Engineer: A histidine on one of the target's helices sits in the middle of this site, with glutamates to one side. The target is a DUF1878 family protein from Bacillaceae, with this sequence: MEKRMAKLEYHRSLLLQMVDESKNPFYSLVIAADLAKEEVEEVLSLCEELNKEYEKQKAEGLTIFTPLLLHFAGMLHPRLPLEKTIDALLKQRLFVPLMQEFKKLIETIPSS

The binder is a nanobody, numbered sequentially along its chain, and it starts as: QVQLVESGGGVVQPGRSLRLSCAASGFTVSDYAMGWYRQAPGKQRELVARIGNIIPRTNYADSVKGRFTISRDNSKNTMYLQMNSLKPEDTAVYYCAAIELSRSGYLETHWGQGTQVTVSS

Predicted starting complex, target first:
């Protein structure tokens, strides 16, 4: 049992050396944060729910989306850094309009 | 001024239930993602449960799944934690928390003062 896990971890490390991380930056964050499959599904489900709410709010004429960013930040997996996750999702072309809005909001937060 | 006040803690026997309340003032609970954290003596503060501000999405620590339920009553501006089937391992100070966008441009967490929960036979 432990020998099998050690072999799998060794083969995993070799595969990571072979991967171009720039092509799949969100999956690279998942691997680096050691997220399980169910945890990744939870993150994507969070994004999907917020994406639906974003489209609904746009259709209703809303123009202020800070509450969506707060929801995302508060419910995102604790091992995923907020700004890096937004950038990685954008570069991997996942939830692009929503993540563009989040990036805009973060960049427009006043610095003291 | 944002304030969070926890209540409902106490001493109970294993297997019993408690309901914690987090009354909020100075903000509307539906505008913030909120959660319950706990800290046992000599241990780090750990997440127990979270609830989102836009939709009632919830998230629980593995150790409390199926036993604890987080909820929010916007009409009372209050968040709750229903704790069923309590175990001695649940003994801790429980804190409510809210995430806010600060004027200095960063997300920050606001904490209550905490309420003690003690589960012992």
């Amino acid at each position: 049992m432990e020998k099998r896990m050690a072999k799998l971890e060794y083969h995993r490390s070799l595969l990571l050396q072979m991967v171009d991380e720039s092509k799949n930056p969100f999956y690279s964050l998942v691997i680096a944060a050691d997220l399980a499959k169910e945890e990744v599904e939870e993150v994507l489900s969070l994004c999907e729910e917020l994406n639906k709410e974003y489209e609904k709010q746009k259709a209703e004429g809303l123009t202020i989306f800070t509450p969506l960013l707060l929801h995302f930040a508060g419910m995102l997996h604790p091992r995923l850094p907020l700004e890096k996750t937004i950038d990685a999702l954008l570069k991997q072309r996942l939830f692009v309009p929503l993540m563009q809005e989040f990036k805009k909001l973060i960049e427009t937060i006043p610095s003291s | 001024q944002v304030q969070l006040v926890e209540s409902g803690g106490g001493v109970v026997q294993p297997g019993r239930s408690l309901r914690l309340s987090c009354a909020a003032s100075g903000f509307t609970v539906s505008d913030y993602a909120m959660g319950w954290y706990r800290q046992a003596p000599g241990k780090q503060r750990e997440l127990v449960a979270r609830i989102g501000n836009i939709i009632p999405r919830t998230n629980y620590a593995d150790s409390v799944k199926g036993r604890f339920t987080i909820s929010r009553d916007n009409s009372k501006n209050t968040m709750y934690l229903q704790m069923n089937s309590l175990k001695p391992e649940d003994t801790a100070v429980y804190y409510c928390a809210a995430i806010e966008l600060s004027r200095s441009g960063y997300l920050e967490t606001h904490w209550g003062q905490g309420t003690q929960v003690t589960v012992s036979s």

How do they meet?

Analyst: All the structures and binding effects here are computed and would need confirming by experiment. That histidine is the target's His71, contacted by Asn53 and Ile54 in the binder's CDR2 loop. From the same loop, Arg57 pairs with target Glu42 and Glu49, and Arg50 hydrogen-bonds to the target backbone. In CDR3, Leu101 rests against target Ile109.

Engineer: Would Arg57→Asn + Leu101→His be worth keeping for binding?

Analyst: Not especially; predicted binding barely changes, so the starting design remains the baseline. Asn57 gives up the salt bridges to target Glu42 and Glu49 but hydrogen-bonds to Glu49 and His71. His101 leaves target Ile109 for Ala73 and Leu82. The new contacts may offset the lost ones.

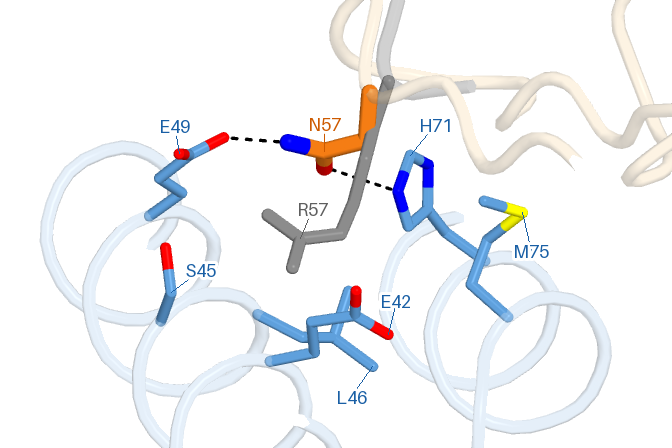
Arg57→Asn, with the old side chain gray, the new one orange, and target residues including Glu42, Glu49 and His71 blue. Dashes in these pictures mark polar contacts in a single prediction; a bond that most other predictions lack is treated as absent in the text.

Engineer: Would the nanobody bind better or worse after Ile54→Val + Ser104→Gly?

Analyst: Better, by prediction, and both mutations enter the baseline. The smaller Val54 keeps isoleucine's contacts with target Glu53, Pro67, Leu68 and His71, and neighbouring binder Ile55 now reaches Glu53. Position 104 shifts from grazing target Pro110 to grazing Glu83 and Ile106. Valine may fit more neatly, or glycine may let CDR3 bend more easily.

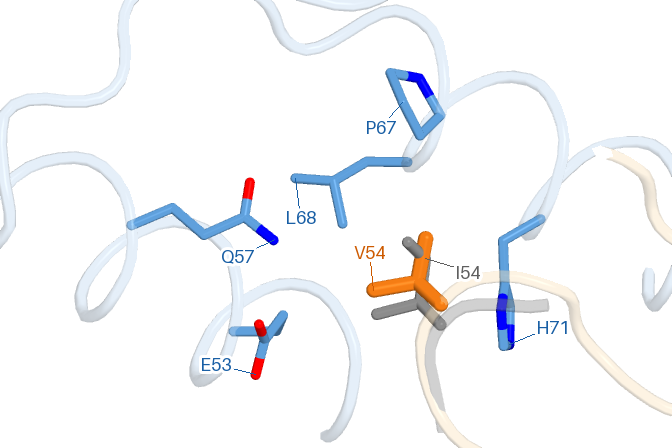
Ile54→Val among target Glu53, Pro67, Leu68 and His71.

Engineer: How does the Arg50→Asn + Asn53→Lys variant bind compared with the baseline?

Analyst: Far more weakly in the prediction, with no reliable placement on the target. In the baseline, Arg50 hydrogen-bonds to the backbone of target Gly74, Met75 and Leu76, and Asn53 to that of Pro67 and His71. Asparagine may be too short for the first job and lysine too long for the second.

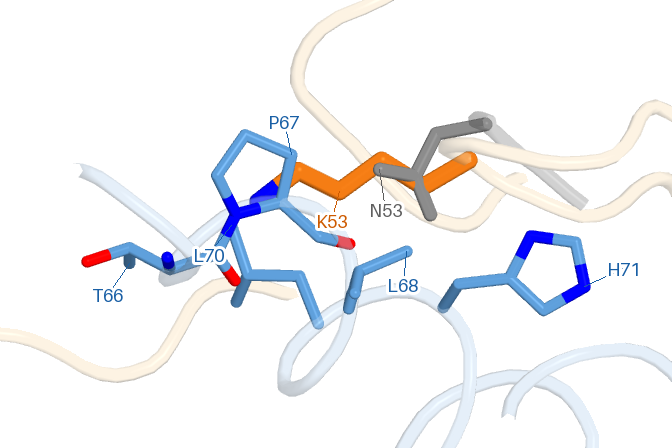
Asn53→Lys, laid onto the earlier design's pose, near target Pro67, Leu70 and His71.

Engineer: Is Ser102→Gly worth adopting?

Analyst: Not particularly; computed binding is about the same, and serine stays. Either residue only brushes target Ile109, so the serine hydroxyl seems to add little at this CDR3 position.

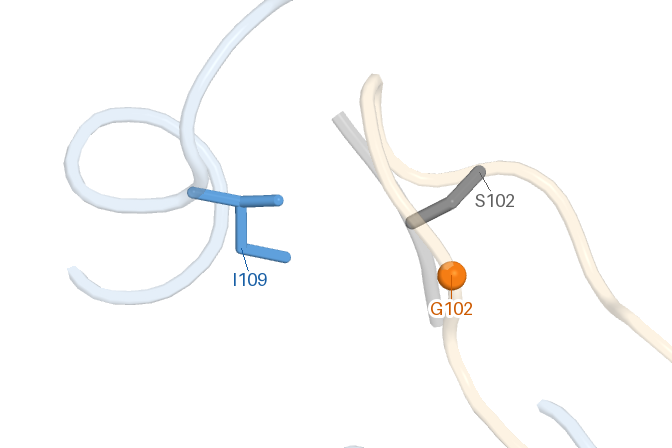
Ser102→Gly beside target Ile109.

Engineer: Is binding better or worse after Asn53→Leu + Asn59→Lys?

Analyst: Much worse, as modelled, and no dependable bound arrangement emerges. Leucine is close to asparagine in size but cannot make its side-chain hydrogen bonds to the backbone of target Pro67 and His71. Binder Asn59 only skims target Glu42 and Met75, so position 53 is the likelier cause, although the lysine could contribute.

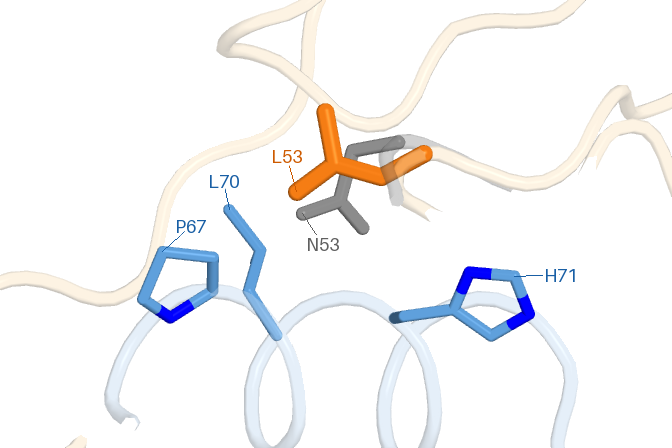
Asn53→Leu with target Pro67, Leu70 and His71.

Engineer: How does Val29→Phe + Gly105→Ala compare with the baseline?

Analyst: It is predicted to bind more tightly and becomes the new baseline. Position 29 in CDR1 has no lasting target contact before or after. Ala105 rests on target Glu83, whereas glycine only grazes Leu82 and Ile106. Elsewhere, binder Asn59 gains a hydrogen bond to target Glu42, Leu101 reaches target Leu82, and Arg103 moves from target Ser111 to Pro110. Either mutation might be adjusting how the loops sit.

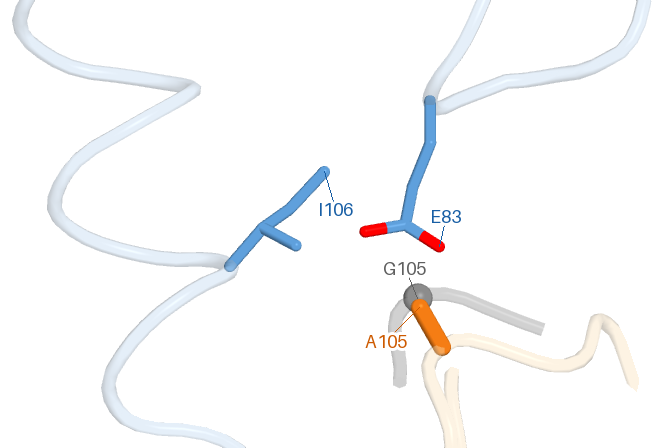
Gly105→Ala near target Glu83 and Ile106.

Engineer: Would Ile51→Val be worth keeping?

Analyst: Not especially; expected binding hardly moves, so Ile51 stays. Both side chains make only glancing contact with target Met75. Binder Arg103 loses its contact with target Pro110, at no evident cost.

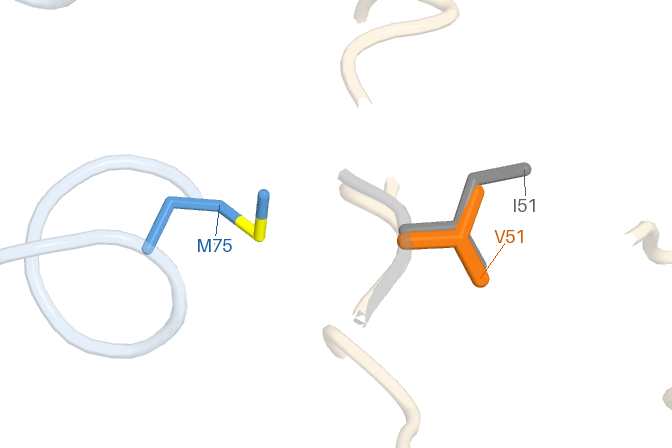
Ile51→Val beside target Met75.

Engineer: Would the nanobody bind better or worse after Thr58→Asp?

Analyst: Worse, according to the prediction. Both residues merely brush target Met75, so the contacts don't explain it. One possibility is that a negative charge is unwelcome next to binder Arg57 and the target glutamates it pairs with.

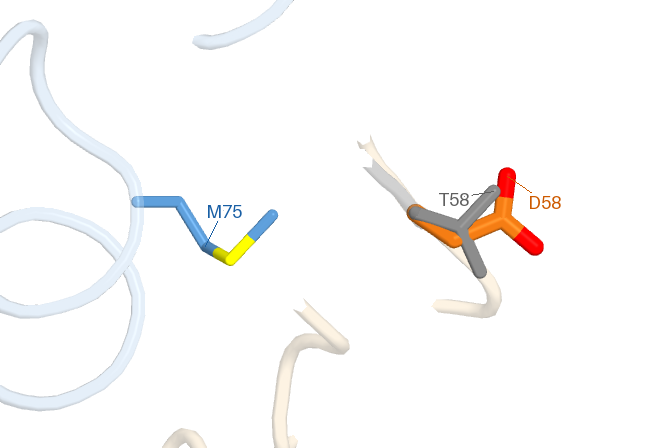
Thr58→Asp beside target Met75.

Engineer: How does the Arg50→Leu + Val54→Leu variant bind?

Analyst: More weakly than the baseline, as computed. Leu50 still lies against target Met75 but cannot hydrogen-bond to the backbone from Gly74 to Leu76. Leu54 keeps valine's contacts, while binder Asn59 loses its bond to target Glu42. The missing hydrogen bonds are a plausible cause, though extra bulk at 54 may also matter.

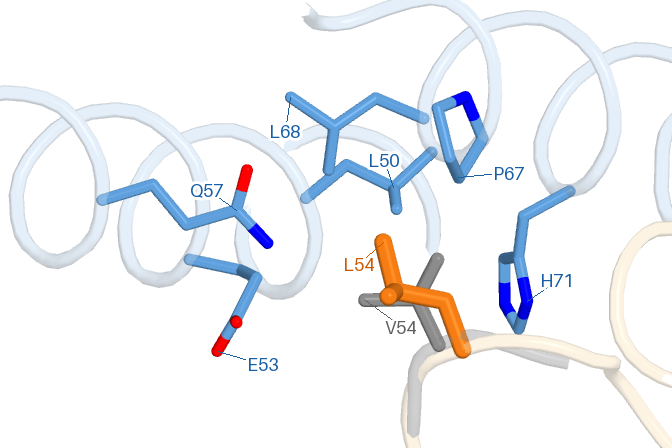
Val54→Leu among target Glu53, Pro67, Leu68 and His71.

Engineer: If Val54→Ile + Leu101→Tyr were adopted, would it be worth keeping?

Analyst: No, predicted binding declines. Ile54 touches the same residues as valine. Leu101 in this baseline nestles among target Leu69, Leu70, Leu82 and Ile109, and tyrosine keeps only Leu70 and Ile109. Hydrogen bonds from binder Asn59 to target Glu42 and from binder Gly104 to target Pro110 also disappear. A flat ring may suit this aliphatic patch less well, but its effect can't be separated from the return to isoleucine.

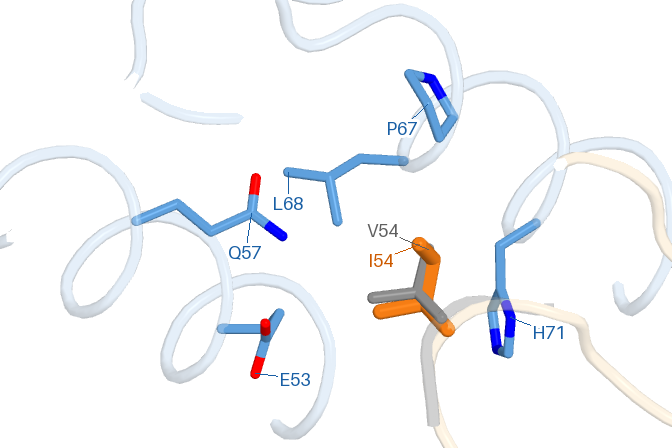
Val54→Ile among target Glu53, Pro67, Leu68 and His71.

Engineer: Better or worse after Arg57→Tyr + Arg103→His?

Analyst: Worse, in the model. Tyr57 keeps the hydrogen bond to the backbone of target Glu42 and the contacts with Leu46 and Met75, but loses the salt bridges and the bond to Ser45. His103 adds a hydrogen bond to the backbone of target Ser112, and binder Ala33 reaches target Met75. Those gains apparently fail to make up for leaving the glutamates without their positive partner.

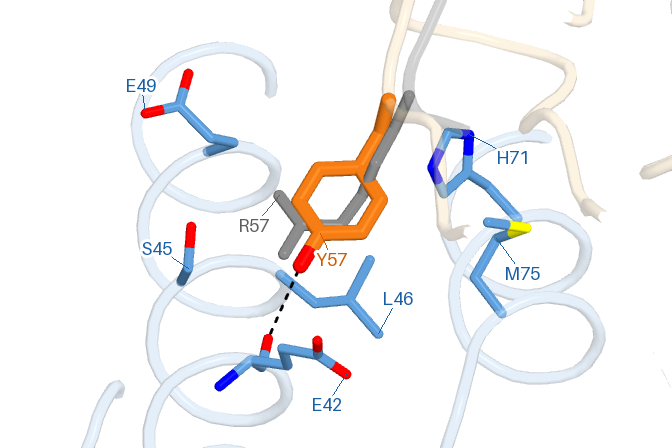
Arg57→Tyr with target Glu42, Ser45, Leu46, Glu49 and Met75.

Engineer: How does Arg50→Leu + Arg57→Ile bind relative to the baseline?

Analyst: Far more weakly, by prediction, without a trustworthy docked position. Neither aliphatic side chain can replace arginine's hydrogen bonds or charge. The binder probably loses its hold on the backbone around target Met75 and on the acidic helix together.

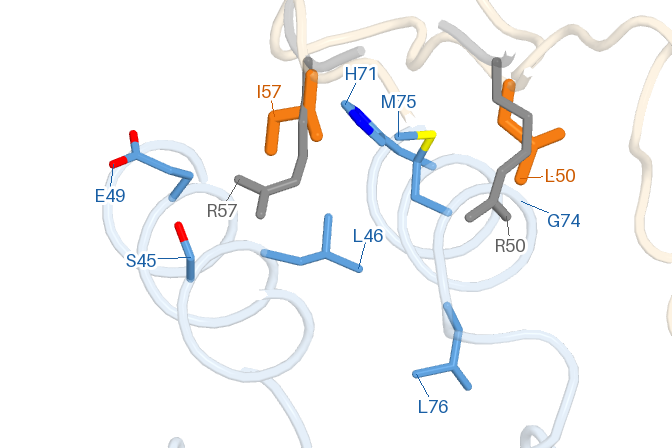
Arg50→Leu + Arg57→Ile near target Glu49, Gly74, Met75 and Leu76.

Engineer: Is Arg57→Gly + Arg103→Trp worth adopting?

Analyst: No, binding is expected to drop. Gly57 retains only a faint touch on target Met75, with nothing to offer Glu42, Ser45 or Glu49. Trp103 leans on target Pro110 just as arginine does, which points to position 57 as the likelier source of the loss.

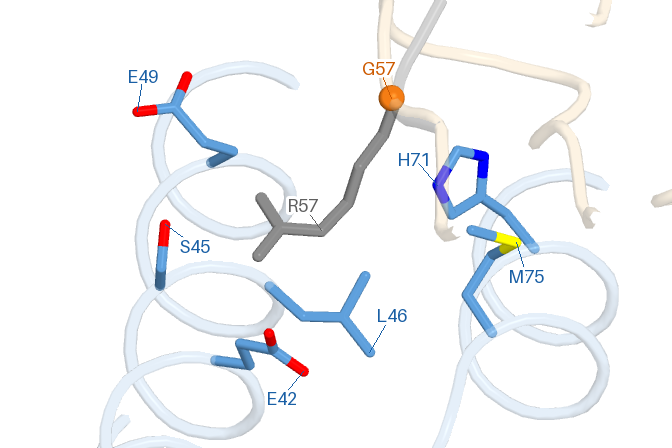
Arg57→Gly with target Glu42, Ser45, Glu49 and Met75.

Engineer: Would the nanobody bind better or worse with Tyr32→Phe + Gly104→Leu?

Analyst: Worse, by prediction. Phe32 keeps tyrosine's contact with target Leu70. Leu104 reaches target Leu69 and Ile109 but gives up glycine's backbone-to-backbone hydrogen bond with Pro110. Binder Leu101 also loses target Leu82 and Ile109, and Arg103 loses Pro110. The added side chain may be displacing its CDR3 neighbours.

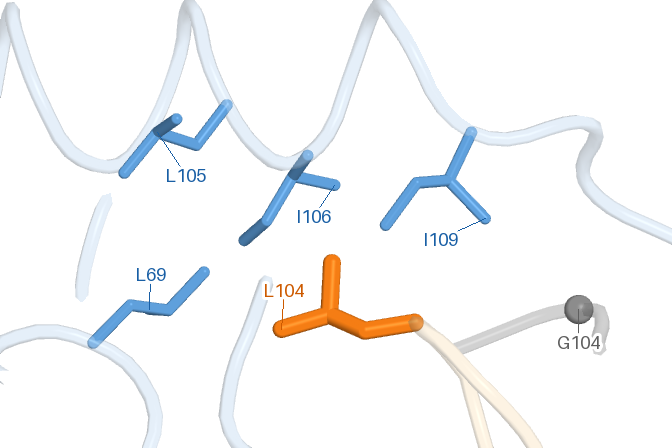
Gly104→Leu, with the old binder laid onto the new pose, near target Leu69 and Ile109.

Engineer: How does the Gly52→Phe + Ile55→Tyr variant compare?

Analyst: Its modelled binding is far weaker, and its position on the target is uncertain. Gly52 lies just within reach of target His71 and Met75, while Ile55 sits against Glu49, Glu53 and His71. There may be no room for aromatic rings where CDR2 comes so close, though either mutation could be responsible.

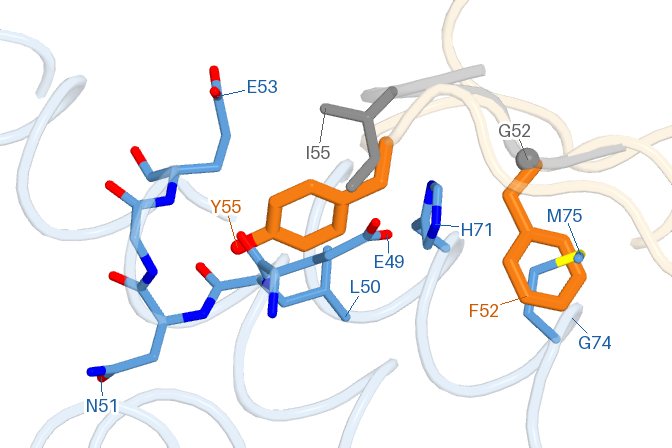
Gly52→Phe + Ile55→Tyr, laid onto the earlier design's pose, near target Glu49, Glu53, His71 and Met75.

Engineer: Would Arg50→Leu + Ile99→His be worth keeping?

Analyst: No, computed binding falls. Leu50 again keeps contact with target Met75 while forfeiting the hydrogen bonds to the backbone there. His99 covers target Gly74 as isoleucine does, and binder Leu101 gains target Ala73. The lost arginine bonds look like the main cost.

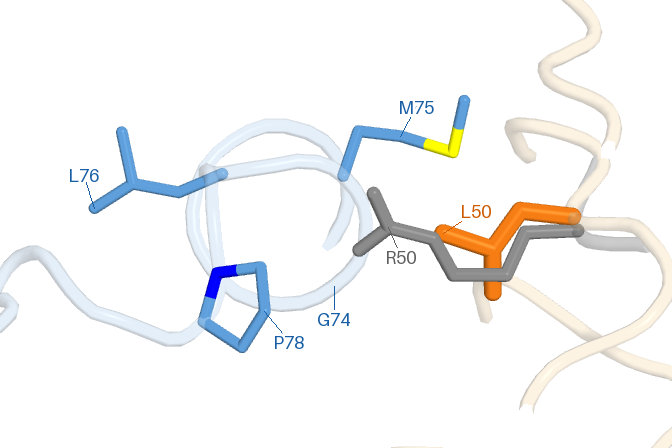
Arg50→Leu beside target Gly74, Met75 and Leu76.

Engineer: Is binding better or worse after Ile99→His + Arg103→Ile?

Analyst: Neither; it is predicted to be similar, and the baseline stands. His99 stays on target Gly74, position 103 trades target Pro110 for Ser112, and binder Leu101 again gains Ala73. Histidine seems tolerable at 99, which strengthens the suspicion against Arg50→Leu in the previous variant.

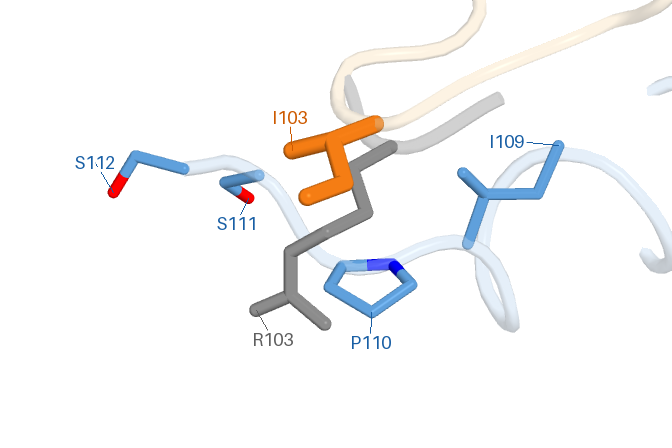
Arg103→Ile near target Ile109, Pro110, Ser111 and Ser112.

Engineer: How does Glu100→Gly bind compared with the baseline?

Analyst: More tightly, by prediction, and it is carried forward. Glu100 has no stable target contact, and glycine only grazes target Leu70. Binder Leu101 gains target Ala73 while losing Ile109, and Ala105 gains target Ile106. Extra flexibility or removal of the charge may let CDR3 settle more favorably.

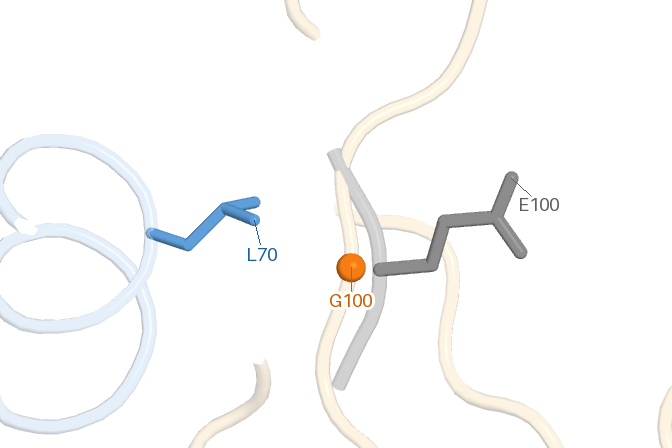
Glu100→Gly beside target Leu70.

Engineer: Is Ala33→Val + Glu108→Tyr worth adopting?

Analyst: Not especially; predicted binding is little changed, so neither is kept. Val33 adds target His71 and Met75 to alanine's contact with Gly74, but binder Ile99 loses Gly74 and Ala105 loses target Ile106. Position 108 makes no persistent contact either way. The gains and losses may cancel.

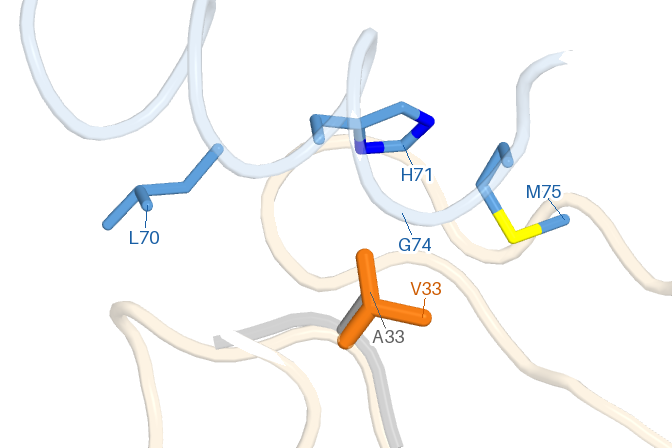
Ala33→Val near target His71, Gly74 and Met75.

Engineer: Which design comes out best overall?

Analyst: The one carrying Val29→Phe + Ile54→Val + Glu100→Gly + Ser104→Gly + Gly105→Ala. It is predicted to bind far better than the start, with a confidently modelled interface. Its sequence is: QVQLVESGGGVVQPGRSLRLSCAASGFTFSDYAMGWYRQAPGKQRELVARIGNVIPRTNYADSVKGRFTISRDNSKNTMYLQMNSLKPEDTAVYYCAAIGLSRGAYLETHWGQGTQVTVSS

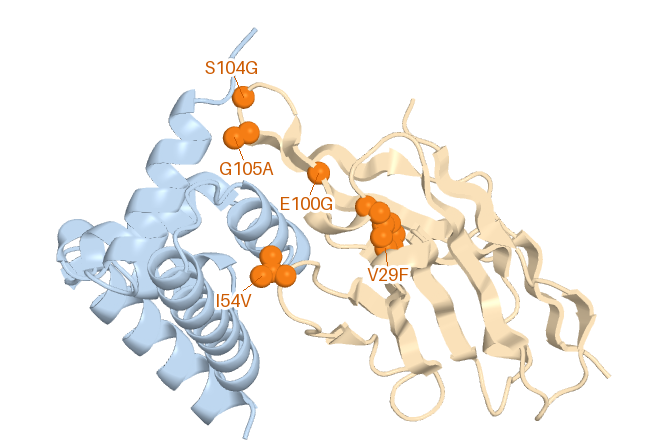
The whole final complex, with the target pale blue, the binder pale orange, and side chains that differ from the start as orange spheres.

Engineer: What does this target want from a binder?

Analyst: The predictions favor a CDR2 that hydrogen-bonds to exposed target backbone, with Arg50 at Gly74 to Leu76 and Asn53 at Pro67 and His71. They favor Arg57 facing target Glu42 and Glu49, although asparagine, which also hydrogen-bonds to Glu49, holds level in one paired variant. Around these, the compact Gly52, Val54 and Ile55 suit the close approach to the target's helices.

In CDR3, they favor Leu101 on the hydrophobic patch of target Leu69, Leu70, Ala73 and Leu82, with small residues nearby: Gly100, Gly104 and Ala105. Binder positions 99, 102 and 103 appear more forgiving. The predictions argue against nonpolar replacements at 50, 53 or 57, aspartate at 58, aromatic rings at 52, 55 or 57, tyrosine at 101 and bulk at 104. Most of those mutations come in pairs, so their individual effects remain inferences.